# A nanobody against a bacterial RidA family protein

The target is a bacterial protein of the RidA family. Its site consists mainly of two loop segments, one rich in proline and hydrophobic residues, the other mixing nonpolar and charged side chains.

Target sequence: MSDDIQRYPSSLPFPFSRAVRAGGFLFLSGQVPMSPSGEVVRGDIQTQTEAVMARIGETLESCGARFDQLVKVTVWLSDMAHFAGFNEVYQRHVQGALPVRSTVTAGLALGVDVEVEVQAWVGEG

Starting nanobody sequence: EVQLVESGGGLVQPGRSLTLSCAASGFIFKIEFATWYRQAPGKQRELVAFISDEGIQYADSVKGRFTISRDNAKNSIYLQMNSLRPEDTALYYCAALISLYDSGSRLRVYWGQGTQVTVSS

The predicted pose of the binder on its target:
């Protein structure tokens, strides 16, 4: 059995872990559309969502997890008009193993149109 | 090139106040996120305060005594430290996520080199 809480630190100097593993679950910080070089990815919602899902995938992989282990997803959109475009990209990444999901509107940091937070089941492996 | 420069540290008696400043030199568009850290000799670096458009967070050890603020017109981050205690003695660093051209564009993380705060009787 792993320790009660395992923290995967961020390299950034802000009060967020990249992920936290506890009780057989992995919790990721919410992700915004960012390039590997650290710039916000602008464009239509499909472009932004591709960037978000790529970052989630990289973090999951670095923690030894996969998209098919997701159990819960929270989505914030700047405007619900983005819902269909978001889903178009999202479904390609989580196809076949659908987590529970909430999707709501909110004002988002850095002027982005989407933020996604996920939790995964990573119990025994 | 953009640099963060801290100032305002010094030697003070317990119970007194200091204001730390962290100024971005060079051209920037906006300080998006900002953090003050401190590190005392032999201790781990501790997050003291964080500010973003979405809110402010403080370490429990400083809540109610310290206040972080940001003035984007002056490209500066401040830490007002009231009711200082000997255990606040540390090297204080700022760090920031800065947009160079417009909000969310050309984001870079910058670190200051630190300013010493010493609280002793």
């Amino acid at each position: 059995m792993s320790d009660d809480i395992q923290r995967y630190p961020s390299s950034l100097p802000f009060p967020f872990s990249r992920a936290v593993r506890a009780g057989g679950f992995l919790f990721l910080s919410g992700q915004v559309p960012m390039s590997p070089s650290g710039e916000v990815v602008r464009g239509d919602i499909q472009t932004q969502t591709e960037a978000v899902m790529a970052r989630i995938g990289e973090t999951l992989e670095s923690c030894g997890a996969r998209f098919d282990q997701l159990v819960k997803v929270t989505v914030w959109l700047s405007d619900m008009a983005h819902f269909a475009g978001f889903n178009e990209v999202y479904q390609r990444h989580v196809q076949g193993a659908l987590p529970v999901r909430s999707t709501v509107t909110a004002g988002l940091a850095l002027g982005v149109d989407v933020e996604v937070e996920v939790q995964a089941w990573v119990g025994e492996g | 090139e953009v640099q963060l420069v801290e100032s305002g540290g010094g030697l003070v008696q317990p119970g007194r106040s200091l204001t730390l400043s962290c100024a971005a030199s060079g051209f920037i568009f906006k300080i998006e996120f900002a953090t003050w850290y401190r590190q005392a000799p032999g201790k781990q670096r501790e997050l003291v305060a964080f500010i973003s458009d979405e809110g402010i967070q403080y370490a429990d050890s400083v809540k109610g005594r310290f206040t972080i603020s940001r003035d984007n017109a002056k490209n500066s981050i401040y830490l007002q430290m009231n009711s200082l205690r000997p255990e606040d003695t540390a090297l204080y660093y700022c760090a920031a996520l800065i947009s160079l051209y417009d909000s969310g564009s050309r984001l870079r993380v910058y670190w200051g080199q630190g300013t010493q705060v010493t609280v002793s009787s």

The first target loop spans P9 to P15, and the second includes M34, S37 to V40, and R42. Target R7 and L110 complete the site. Nanobody residues are numbered sequentially, without an antibody numbering scheme.

All structures and effects described here are computational predictions, untested by experiment. Each variant makes one replacement in the baseline, the best design up to that point. The first baseline is the starting nanobody, which has no reliable modelled position on the target.

## 1. I28D

Aspartate replaces I28 in the nanobody's CDR1, a residue with no assignable contacts. Predicted binding is reduced, and the baseline stands. The variant cannot be placed reliably either, so the structures offer no explanation.

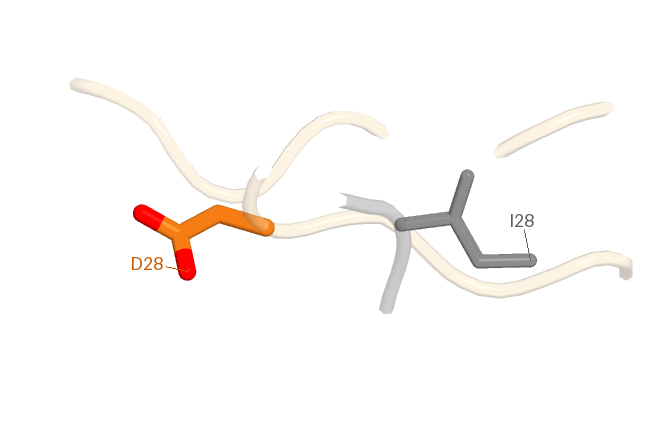
I28D has no target residue close enough to draw; close-ups show the old side chain in gray, the new one in orange and target residues in blue. Here and below, any dashes link polar atoms that lie close in one sampled model; the text counts only contacts that most of the models share.

## 2. F33V

Also in CDR1, F33, whose contacts are likewise undefined, becomes valine. The variant is predicted to bind better and becomes the baseline. The complex now has a well-defined arrangement, with V33 resting against target P13 and F14. A compact hydrophobic group probably fits beside these rings where phenylalanine is too bulky.

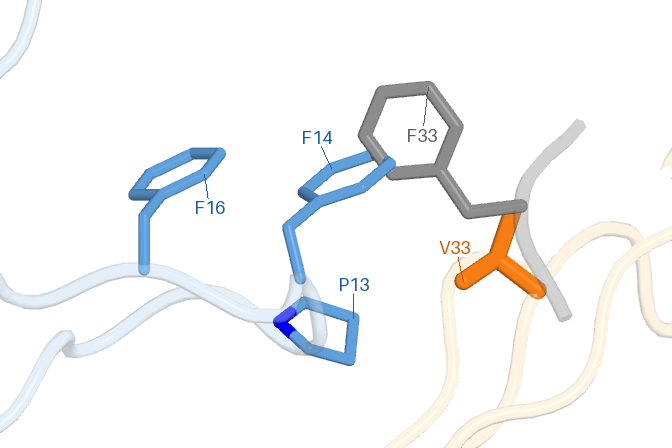
F33V beside target P13, F14 and F16.

## 3. R106Y

Tyrosine takes the place of R106, a CDR3 residue that forms a salt bridge with target E39. The predicted effect is strongly negative, and arginine stays. The nanobody no longer settles convincingly on the target, plausibly in part because a neutral ring cannot complement the glutamate's charge.

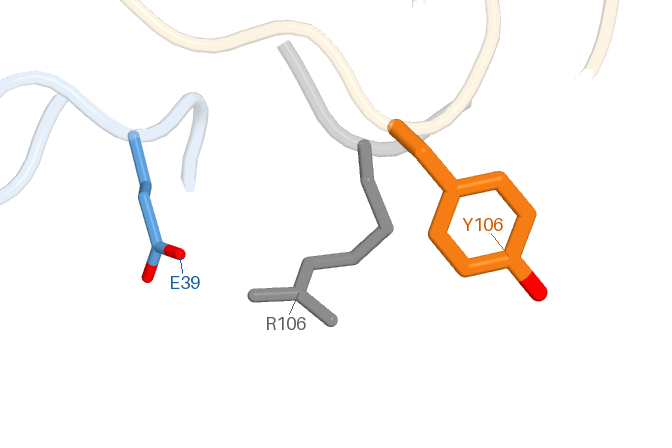
R106Y with target E39.

## 4. R106G

The same arginine, paired with target E39, is replaced by glycine. This variant underperforms badly in silico and is discarded. Its position on the target is uncertain. Glycine removes the charge and may also loosen CDR3 by giving its backbone more freedom.

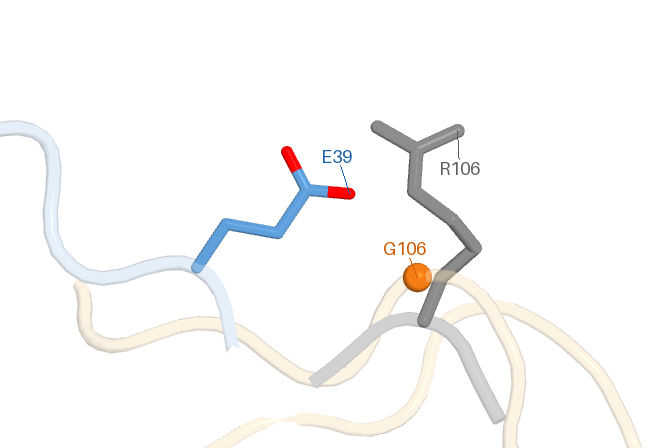
R106G with target E39.

## 5. R108K

In CDR3, R108 hydrogen-bonds to the backbone of target S37 and lies against E39. With lysine in its place, predicted binding is improved, and R108K joins F33V in the baseline. K108 loses the hydrogen bond but contacts both S37 and E39. Its slimmer tip may fit this loop more comfortably while keeping a positive charge near the glutamate.

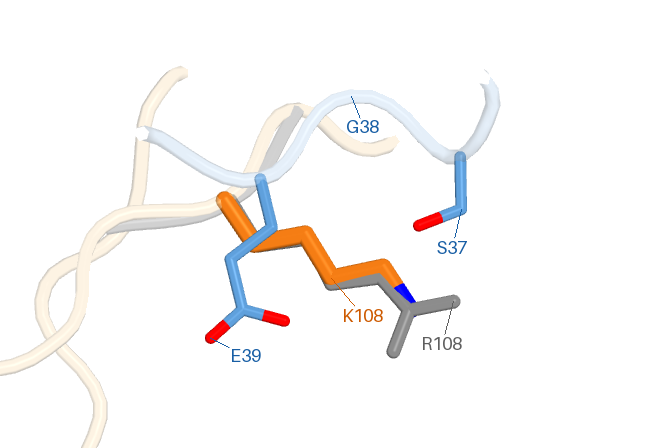
R108K alongside target S37, G38 and E39.

## 6. K108S

Serine replaces the new lysine, which lies along target S37 and E39. The replacement is predicted to impair binding severely, so lysine is retained. No dependable complex emerges. Since both arginine and lysine support a defined interface, the position seems to need length, positive charge or both.

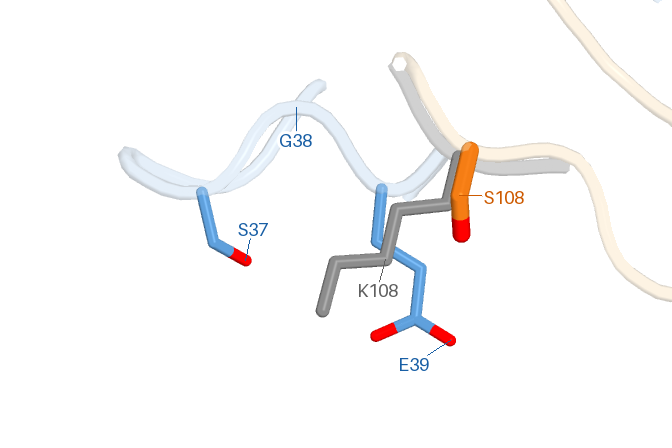
K108S alongside target S37, G38 and E39.

## 7. A96R

A96, near the start of CDR3, only grazes target P13 and is changed to arginine. The variant is predicted to bind much worse and is dropped. Its contacts cannot be assigned with confidence. There may be too little room for a long, charged side chain beside the nonpolar proline ring.

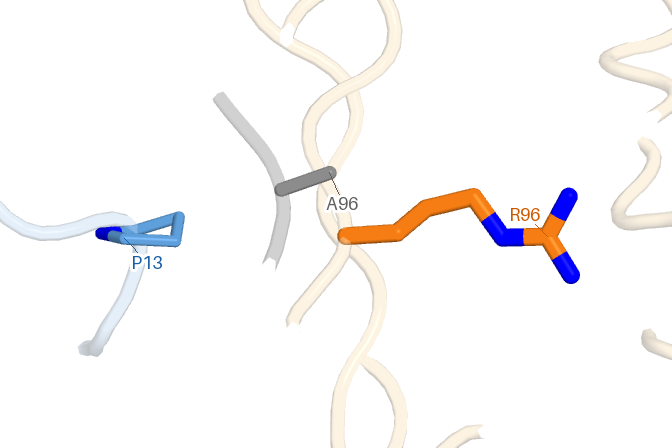
A96R near target P13.

## 8. L107K

Lysine replaces L107 in CDR3, which touches target V40 and L110 and shares a backbone hydrogen bond with V40. Predicted binding is reduced, leaving the baseline as it is.

K107 keeps its interactions with V40, but loses L110 and brings a positive charge close to target R42. The backbone hydrogen bond to R42 shifts from nanobody G104 to S105, and nanobody R106 stops packing against target E39. Repulsion between like charges is a likely contributor.

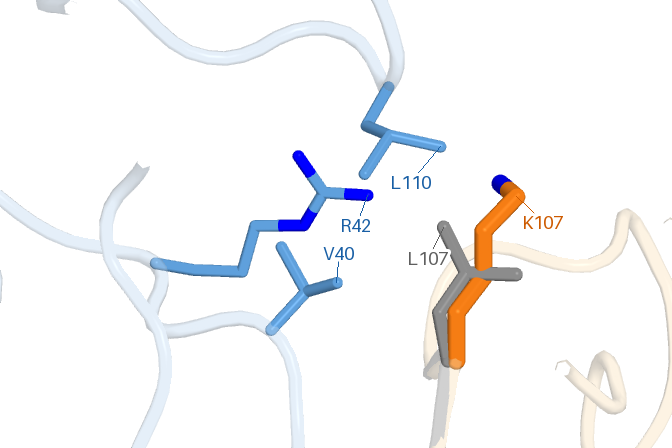
L107K among target V40, R42 and L110.

## 9. F50I

The ring of F50 in CDR2 lies across target P13, F14 and P15. Replacing it with isoleucine has a large negative predicted effect, and phenylalanine stays.

I50 reaches only F14. Nanobody Y37 gains contact with P13, but nanobody Q57, R106 and V109 lose their packing against target P15, E39 and G38, respectively. Aromatic faces pair well with proline rings, and losing this one appears to disturb the fit at both loops.

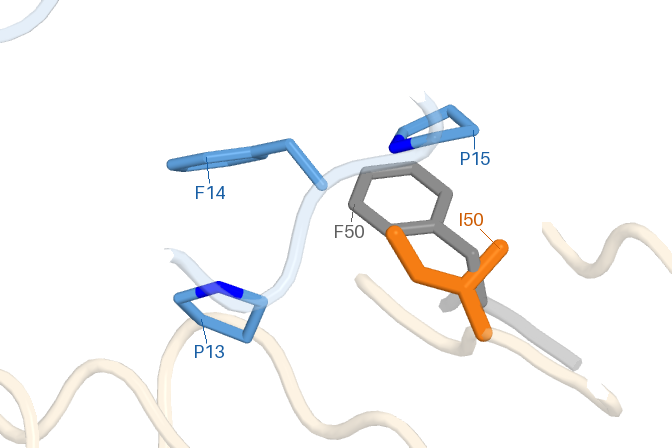
F50I facing target P13, F14 and P15.

## 10. R106S

Serine is substituted for nanobody R106, which in this baseline both packs against target E39 and forms a salt bridge with it. The variant underperforms in silico and is set aside.

S106 makes no persistent target contact, and nanobody V109 loses its packing against target G38. Loss of the charge pair is the probable common cost of serine, glycine and tyrosine here. The contacts do not explain why serine's penalty is milder.

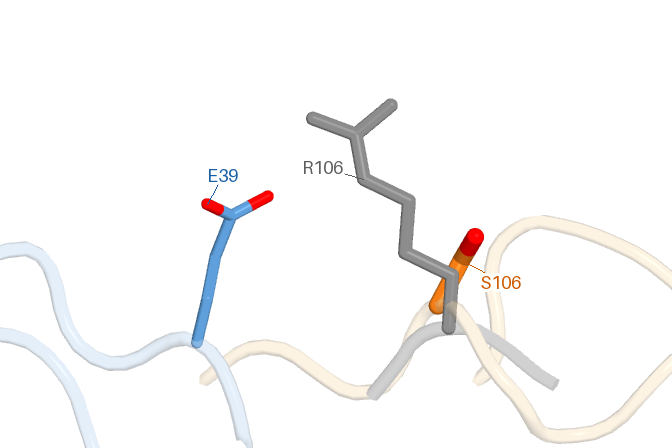
R106S with target E39.

## 11. F50L

Leucine replaces nanobody F50, the ring covering target P13 to P15. Predicted binding falls sharply, and F50 is again retained. The variant has no trustworthy placement on the target. Together with the isoleucine result, this suggests that hydrophobicity alone is insufficient and that a broad, flat ring matters.

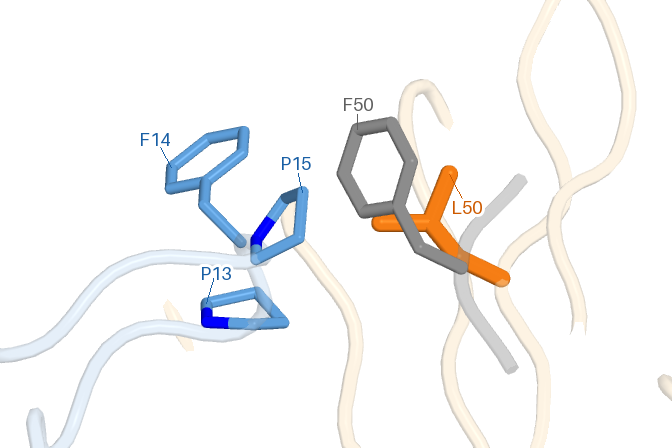
F50L facing target P13, F14 and P15.

## 12. S105T

S105 in CDR3, in marginal contact with target R42, becomes threonine. Predicted binding is essentially unchanged, and the baseline keeps serine. T105 also just brushes R42, while nanobody R106 loses its packing against target E39 at no evident cost. The extra methyl group apparently finds little to engage.

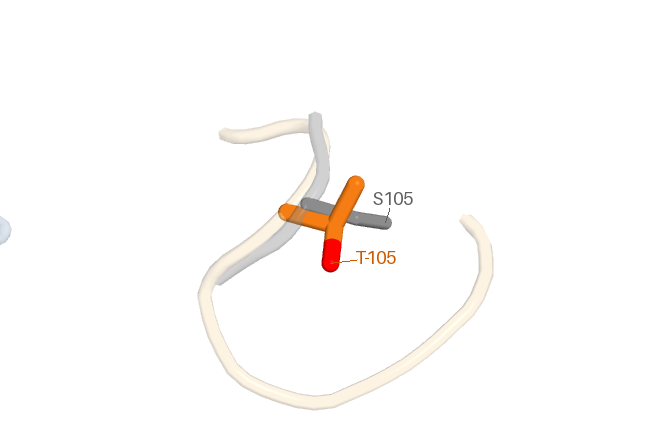
S105T, with no target residue near enough to be drawn.

## 13. A95V

Valine replaces A95, which sits at the base of CDR3 and scarcely reaches target P13. The variant outperforms the baseline by a wide margin in silico, and A95V is carried forward with F33V and R108K.

V95 now packs against P13. In the nanobody framework, Y37 and R45 gain hydrogen bonds to the backbones of target S10 and P9, respectively, although nanobody R106 gives up its packing against target E39. The added methyl groups probably fill a gap beside the proline and help seat the loop against the framework.

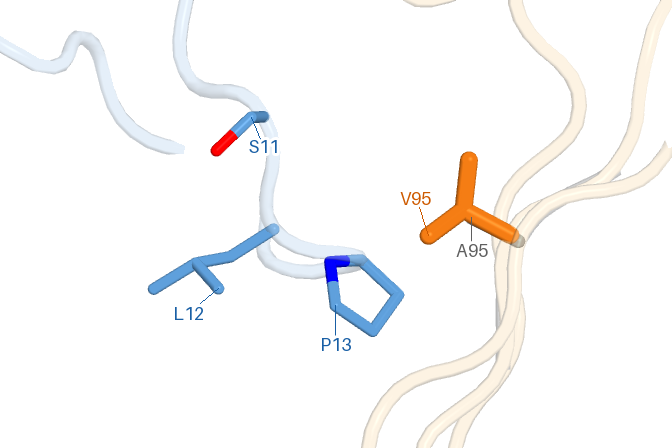
A95V next to target S11, L12 and P13.

## 14. V33G

Nanobody V33, in contact with target P13 and F14, becomes glycine. The predicted effect is negative, so valine remains. G33 has only a glancing contact with P13 and none with F14. With phenylalanine and glycine both less favorable than valine, an intermediate size seems to suit this space.

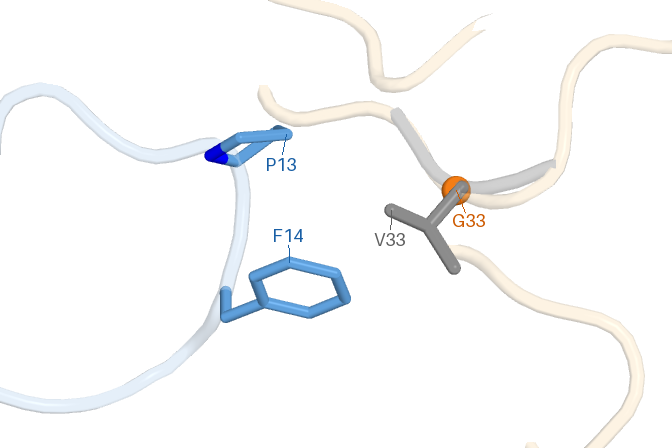
V33G beside target P13 and F14.

## 15. L107I

Isoleucine replaces nanobody L107, which contacts target V40 and L110. The variant is predicted to bind about as well as the baseline, which retains leucine.

I107 preserves the packing and backbone hydrogen bond with V40 but loses L110, while nanobody L97 gains contact with target F14. Lysine also loses L110, so its penalty more likely reflects its charge than that missing contact.

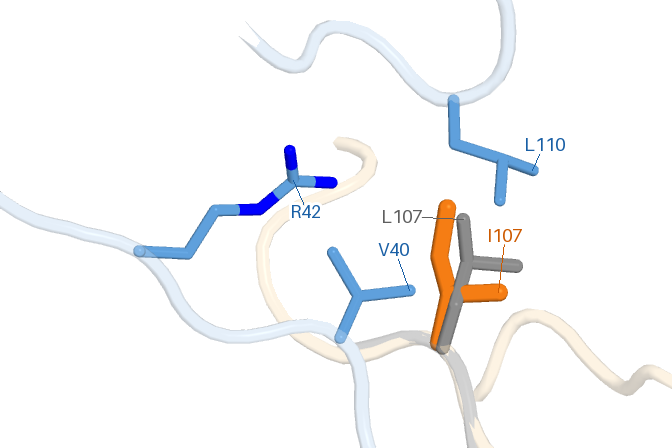
L107I among target V40, R42 and L110.

## 16. V109I

V109 in CDR3 touches target P13, M34 and G38, and its backbone hydrogen-bonds to that of G38. Replacement with isoleucine makes little difference to predicted binding and is not adopted.

I109 keeps these interactions and also reaches target L12, while nanobody W111 trades packing against target S11 for S37. The site seems to accommodate the larger side chain by rearranging, with no clear net benefit.

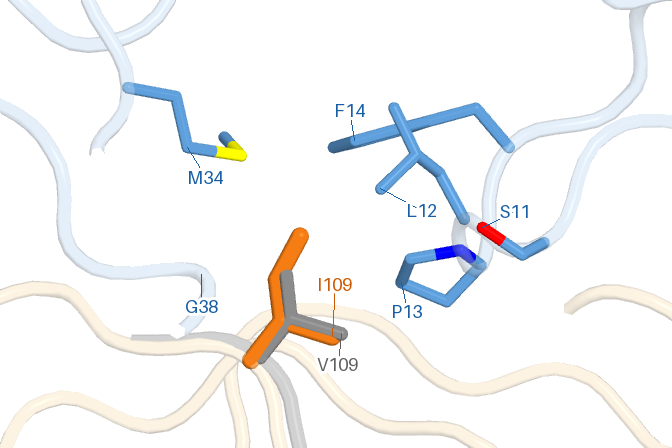
V109I with target S11 to F14, M34 and G38.

## What the target asks of a binder

The best design is variant 13, carrying F33V, A95V and R108K. It is predicted to bind far better than the starting nanobody, and its interface is modelled with confidence.

Final nanobody sequence: EVQLVESGGGLVQPGRSLTLSCAASGFIFKIEVATWYRQAPGKQRELVAFISDEGIQYADSVKGRFTISRDNAKNSIYLQMNSLRPEDTALYYCVALISLYDSGSRLKVYWGQGTQVTVSS

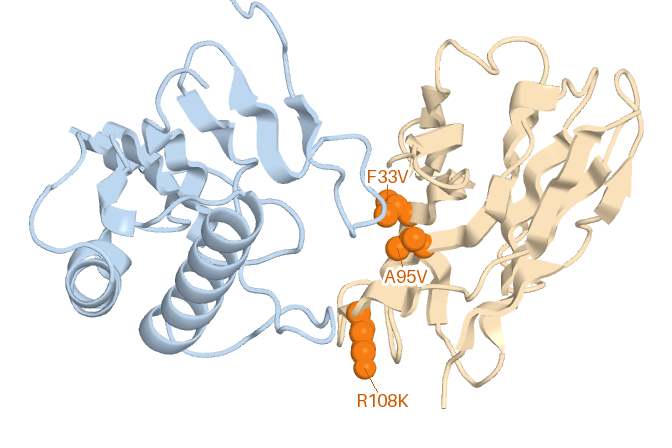
The final complex, with the target in pale blue, the nanobody in pale orange and the side chains from F33V, A95V and R108K as orange spheres.

Around target P13 to P15, the predictions favor a closely fitted hydrophobic surface: an aromatic ring at nanobody position 50 and compact, branched side chains at 33 and 95, supported by L47 and Q57. Nanobody T35 and the framework residues Y37, Q44, R45 and W111 add hydrogen bonds to the target backbone between R7 and P13, although no variant tests them individually.

At the second loop, the predictions favor a CDR3 whose backbone pairs with target V40 and G38 through positions 107 and 109. Both suit aliphatic side chains and tolerate isoleucine. Near target E39, the preferred nanobody residues are arginine at 106, for its salt bridge, and lysine at 108.

The modelled results argue against a positive charge at nanobody position 107, near target R42, and against arginine at 96. They also disfavor an aliphatic substitute for the ring at 50, a very large or absent side chain at 33, and neutral replacements for the long basic residues at 106 and 108.